# Nanobody mutations against an HTH gntR-type domain-containing protein

A lone histidine sits among the acidic side chains of this site on an HTH gntR-type domain-containing protein from Bacillota. Its helix also presents a serine and several leucines to the binder, a nanobody (VHH).

Target sequence: MQWKLTDDRPIWTQLTEQLTERIVSGVYPLGSRMPSVRDLAAQAGVNPNTMQRALAQLETDGLVATNRTAGRTVTENADAVEHVRLSLAEDKMELYVSGMATLGYTETQAAQMLLNRRKG

Starting binder: QVQLQESGGGLVQPGGSLRLSCAASGFTLSKGDAYWVRQAPEKGLEWVSTIMKRRDKKYYKDSVKGRFTVSRDNAKNTLYLQMNSLKPEDAAQYYCAARLFIGGIYFTYRGQGTQVTVSS

Numbering is sequential along each chain and follows no antibody scheme. The histidine is target H83, and its helix carries D79, E82, S87, E90, D91 and E94. All structures and outcomes here are computed predictions, not measurements. Each step mutates the reference, meaning the best design so far, and is compared with it.

## Step 1: T50->L, R99->W and T108->Q

Binder T50 in CDR2 hydrogen-bonds to target H83, while R99 and T108 in CDR3 hydrogen-bond to target S87 and Q57, respectively. All three are enlarged, and what follows for predicted binding is severe impairment.

The variant has no reliable pose and is dropped. Added bulk may disrupt these polar contacts, but the mutations cannot be separated.

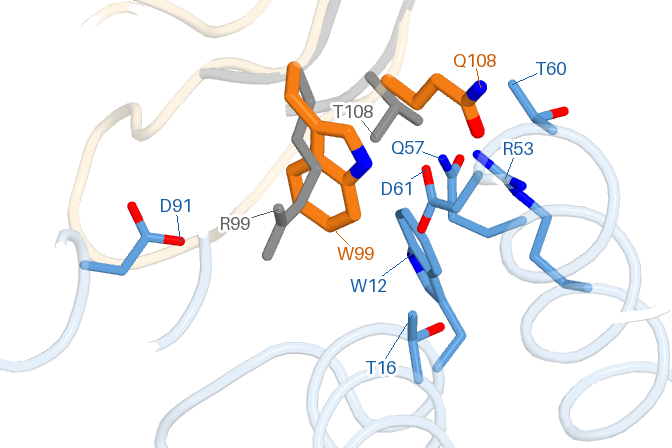
R99->W and T108->Q laid onto the reference pose, with old side chains in gray, new ones in orange and target residues, including Q57, D61 and D91, in blue. In every panel, a dashed line is a polar contact in that particular model; the text goes by what most predictions agree on, which may be fewer bonds.

## Step 2: R99->S

Binder R99 reaches from CDR3 to hydrogen-bond with target S87. The binder bearing serine here is predicted to stick far worse than the reference.

The model cannot place it with confidence, and R99 stays. Serine probably lacks both the reach and the positive charge that suit this acidic helix.

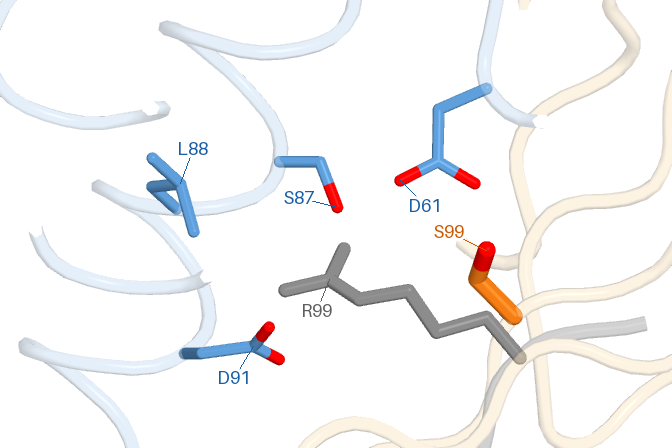
R99->S with target D61, S87, L88 and D91.

## Step 3: R54->T, Y59->F and G104->E

In the binder's CDR2, R54 rests against target E90 and Y59 against H83, while G104 in CDR3 only grazes target L95. If we introduce these mutations, we see roughly steady binding in the prediction.

T54 still meets target E90, F59 meets H83 and L86, and E104 lies against L95. Binder K57 also reaches target L86. The added contacts bring no clear benefit, so the reference is unchanged.

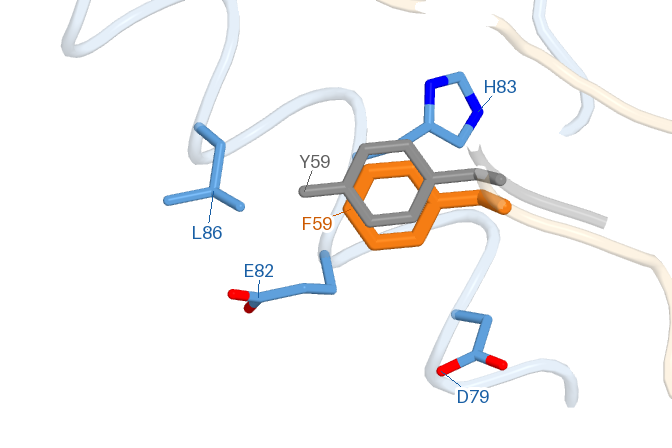
Y59->F with target D79, E82, H83 and L86.

## Step 4: F107->T

Binder F107 in CDR3 has no consistent contact with the target. Owing to its replacement by threonine, the modelled complex weakens.

No dependable pose emerges, and F107 stays. Direct contacts do not explain the loss, though a larger hydrophobic side chain may help support the loop.

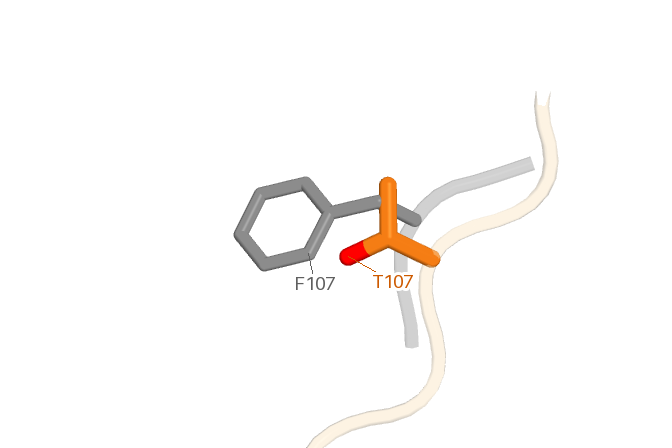
F107->T, with no target residue close enough to draw.

## Step 5: K53->R and D56->G

In CDR2, binder K53 forms salt bridges with target D91 and E94, and D56 makes no lasting contact. The variant's predicted affinity is higher, and it becomes the reference.

Binder R53 bridges to target D91 and hydrogen-bonds to S87, while binder R54 leaves target E90. Arginine's broad charged head may link the serine and the acid better than lysine does, or glycine may ease the CDR2 turn.

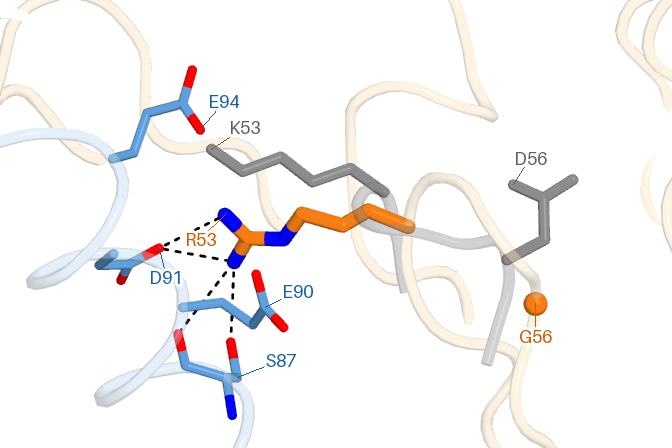
K53->R and D56->G with target S87, E90, D91 and E94.

## Step 6: F107->I

Binder F107 still has no regular partner on the target. Basically, isoleucine here leaves predicted binding where it is, and the reference stands.

I107 also makes no steady contact. Binder R53 gains packing against target E90, while binder Y35 loses its hydrogen bond to D61 and binder L45 its contact with E59. Tolerance of isoleucine but not threonine fits a preference for hydrophobic side chains.

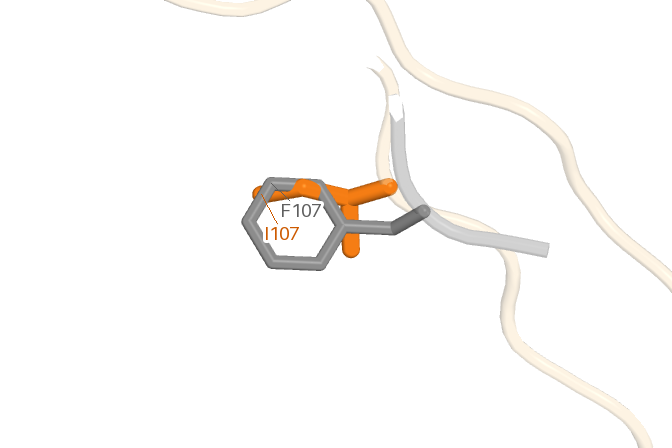
F107->I, with no target residue near enough to show.

## Step 7: Y106->A

In the reference, binder Y106 in CDR3 lies against target E17 and D91 and hydrogen-bonds to D91. It is trimmed to alanine, and the predicted result is enhanced binding. The mutation is carried forward.

A106 has no stable contact, but the interface shifts. Binder L45, W47 and M52 gain packing against target T60, D61 and H83, respectively, while Y35 loses contacts with T60 and D61, and L45 with E59. Removing the ring may let the binder settle more favorably.

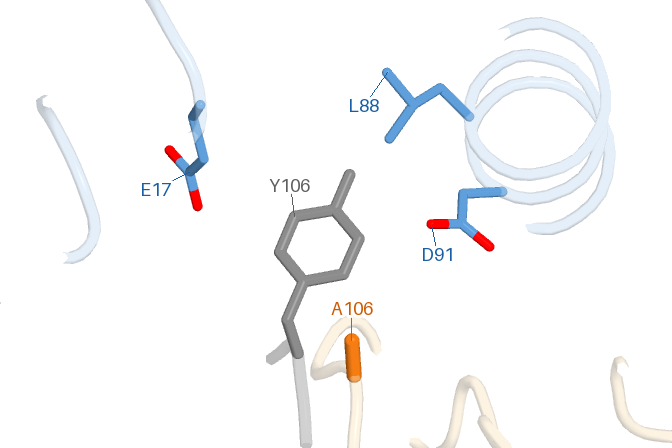
Y106->A with target E17, L88 and D91.

## Step 8: T50->L and R53->N

Binder T50 hydrogen-bonds to target H83. Binder R53 pairs with target D91 and E94 and bonds to the S87 backbone. With both CDR2 mutations, the binder is expected to hold much less well than the reference.

Its pose is uncertain, and it is discarded. Leucine lacks a hydroxyl for the histidine and asparagine lacks a charge for the acids, so either loss could be responsible.

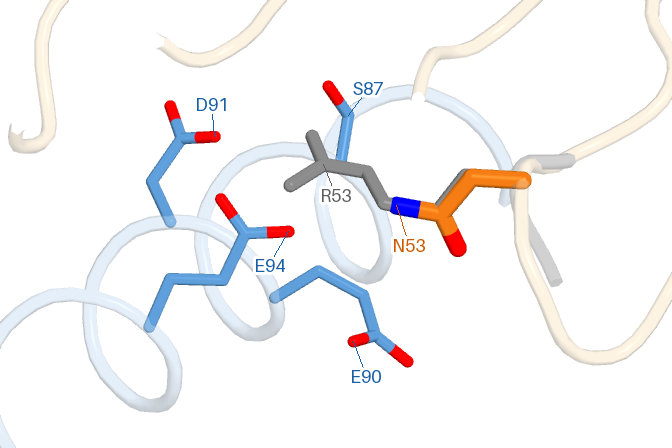
R53->N laid onto the reference pose, with target S87, E90, D91 and E94.

## Step 9: D33->S and F101->L

Binder D33 in CDR1 hydrogen-bonds to target S87, and F101 in CDR3 covers target D91, E94 and L95. If we shrink both, we see far looser computed binding, so neither change is kept.

S33 only brushes target S87, and L101 no longer reaches L95. Binder R53 also loses its bond to the S87 backbone. A weaker hold on the serine and reduced hydrophobic packing are both plausible causes.

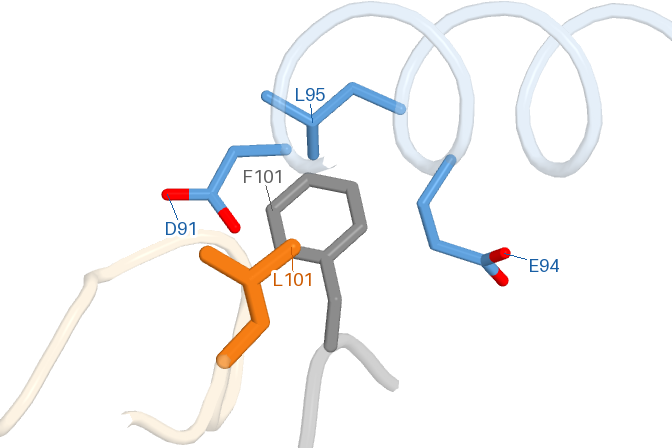
F101->L with target D91, E94 and L95.

## Step 10: Y59->R and F101->W

Binder Y59 lies across target D79, E82 and H83, while F101 meets D91, E94 and L95 further along the helix. With these two mutations, the predicted complex weakens sharply.

The variant cannot be placed reliably and is set aside. Despite the nearby acids, arginine may be a poor substitute for a flat ring, or tryptophan may be too large.

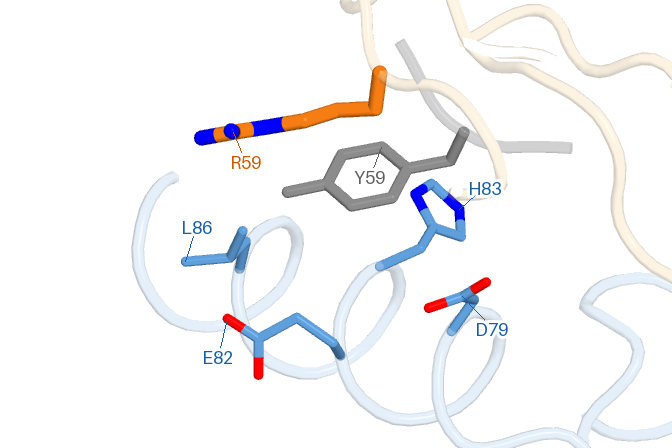
Y59->R with target D79, E82, H83 and L86.

## Step 11: I102->T and F107->I

Neither I102 nor F107 in the binder's CDR3 touches the target consistently. For this variant, computed affinity is higher than for the reference, and both mutations are adopted.

I107 now packs against target W12, while T102 has no steady partner. Binder Y35 regains its hydrogen bond to target D61 and meets H83, though some other contacts fade. F107->I alone is neutral in step 6, so the gain may come from T102, from the pair, or from isoleucine now having A106 beside it.

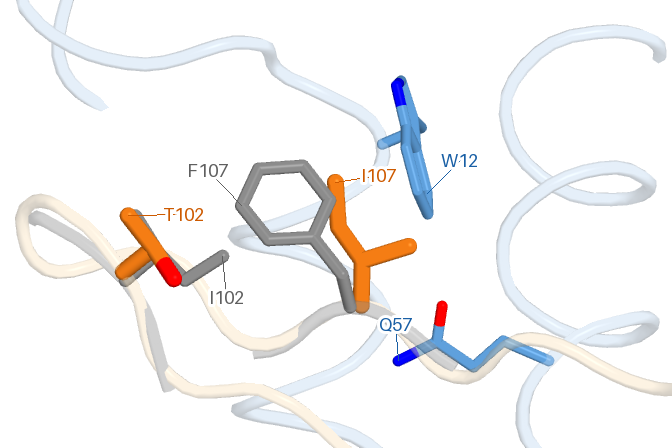
F107->I and I102->T with target W12 and Q57, the old binder laid onto the new pose.

## Step 12: D33->G and T108->S

Binder D33 hydrogen-bonds to target S87. Binder T108 nestles among target Q57, T60 and D61, bonding to Q57 and D61. In short, these mutations push predicted binding steeply downward and are not retained.

S108 keeps those hydrogen bonds with less packing, whereas G33 loses target S87. Binder R53 also lets go of target E94 and the S87 backbone. This suggests that D33 helps organize its neighbors, although its effect is not isolated here.

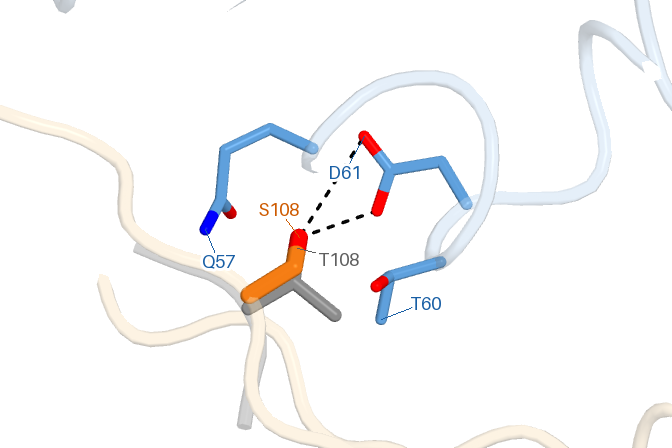
T108->S with target Q57, T60 and D61.

## Step 13: T28->P, A34->L and R55->G

Binder T28 and A34 in CDR1 and R55 in CDR2 all lack persistent target contacts. Changing them together brings an enhancement in modelled binding, and this variant becomes the reference.

The new residues make no steady contacts either, and binder R53 loses its bond to the target S87 backbone. The contacts do not explain the gain, which may reflect loop shape or internal packing.

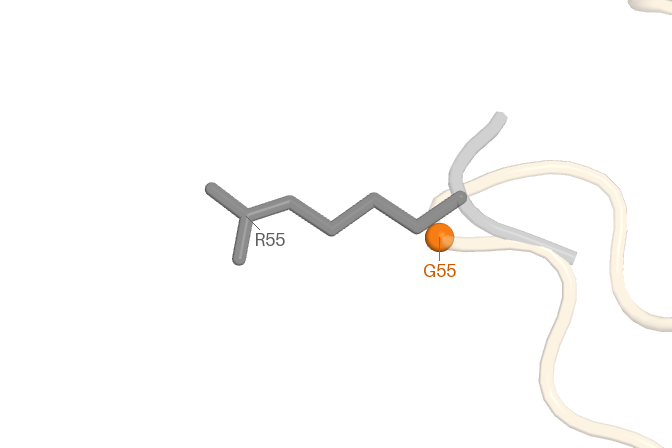
R55->G, with no target residue within drawing range.

## Step 14: R99->S

Binder R99 now rests on target S87 and forms a salt bridge with D91. The binder carrying serine is predicted to stick far worse than the reference, so R99 remains.

S99 has no steady target contact, and binder A106 loses a backbone hydrogen bond to target Q57. As in step 2, the likely need is for a long, positive side chain.

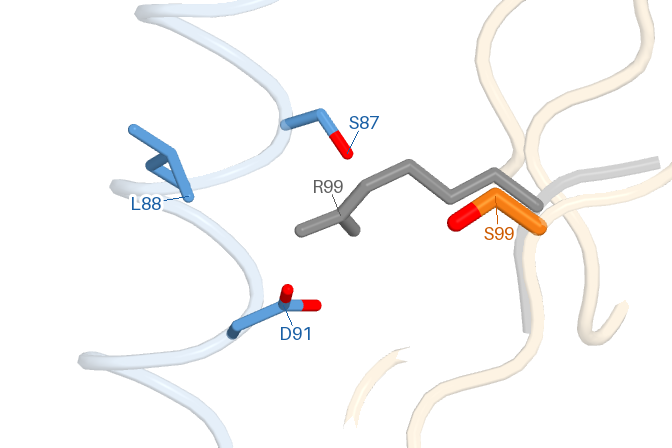
R99->S with target S87, L88 and D91.

## Step 15: D33->Q

Binder D33 hydrogen-bonds from CDR1 to target S87. If we put glutamine there, the prediction shows much looser binding, and aspartate is kept.

Q33 still bonds to S87, so that bond alone seems insufficient. Binder R53 loses its salt bridge with target E94, which binder R54 takes up. Aspartate's compact shape and negative charge may help position the binder's nearby arginines.

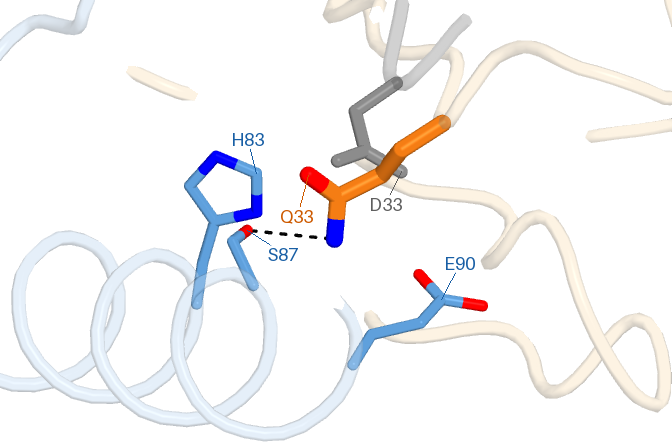
D33->Q with target H83, S87 and E90.

## Step 16: R53->L, R99->Q and T108->R

Binder R53 pairs with target D91 and E94, R99 pairs with D91, and T108 fits against Q57, T60 and D61. Owing to the three mutations, the complex is predicted to weaken greatly.

No trustworthy pose results, and the reference stands. Removing both charges facing target D91 is probably costly, and arginine may crowd the space that threonine fills.

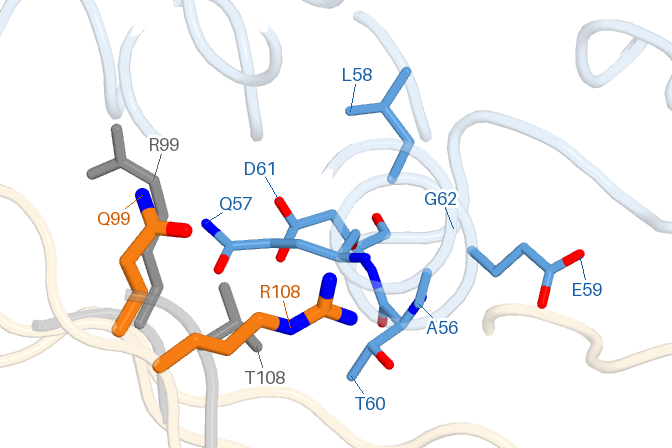
T108->R and R99->Q laid onto the reference pose, with target residues including Q57, T60 and D61.

## The resulting design

The best design is the reference from step 13, which carries T28->P, A34->L, K53->R, R55->G, D56->G, I102->T, Y106->A and F107->I. Its predicted binding is far better than the starting binder's, and its interface is modelled with confidence.

Final binder: QVQLQESGGGLVQPGGSLRLSCAASGFPLSKGDLYWVRQAPEKGLEWVSTIMRRGGKKYYKDSVKGRFTVSRDNAKNTLYLQMNSLKPEDAAQYYCAARLFTGGIAITYRGQGTQVTVSS

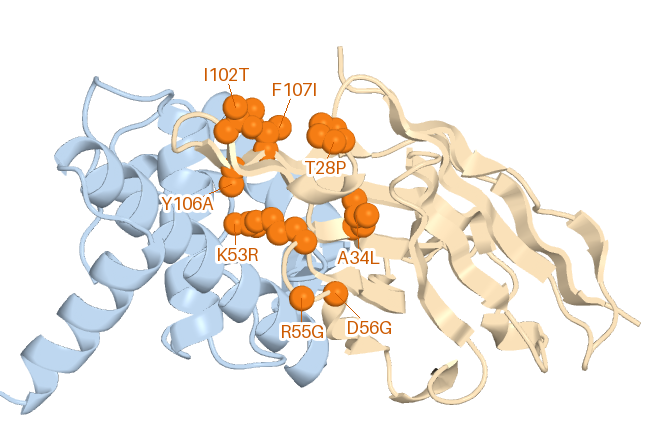
The whole final complex, with the target in pale blue, the binder in pale orange and side chains that differ from the start as orange spheres.

## What this target wants from a binder

The predictions favor long, positive side chains facing target D91 and E94, supplied by binder R53 and R99, together with aspartate at binder position 33 beside target S87. Single mutations give the clearest support for R99 and D33.

Around target H83, the favored design keeps the binder's small, polar T50 amid Y35, W47, M52 and an aromatic ring at position 59. Binder F101 covers target L95, and the compact T108 fits against target Q57, T60 and D61. These preferences are less certain, since they rest on modelled contacts and combined mutations.

Elsewhere in CDR3, the predictions favor alanine over tyrosine at 106 and a hydrophobic residue at 107, where isoleucine can reach target W12. Positions without direct contacts can also matter. The changes to avoid are shortening R99, replacing D33 even when its hydrogen bond survives, and putting a small polar residue at 107. Combinations that neutralize binder position 53, enlarge 50 or 108, or resize 101 are also strongly disfavored.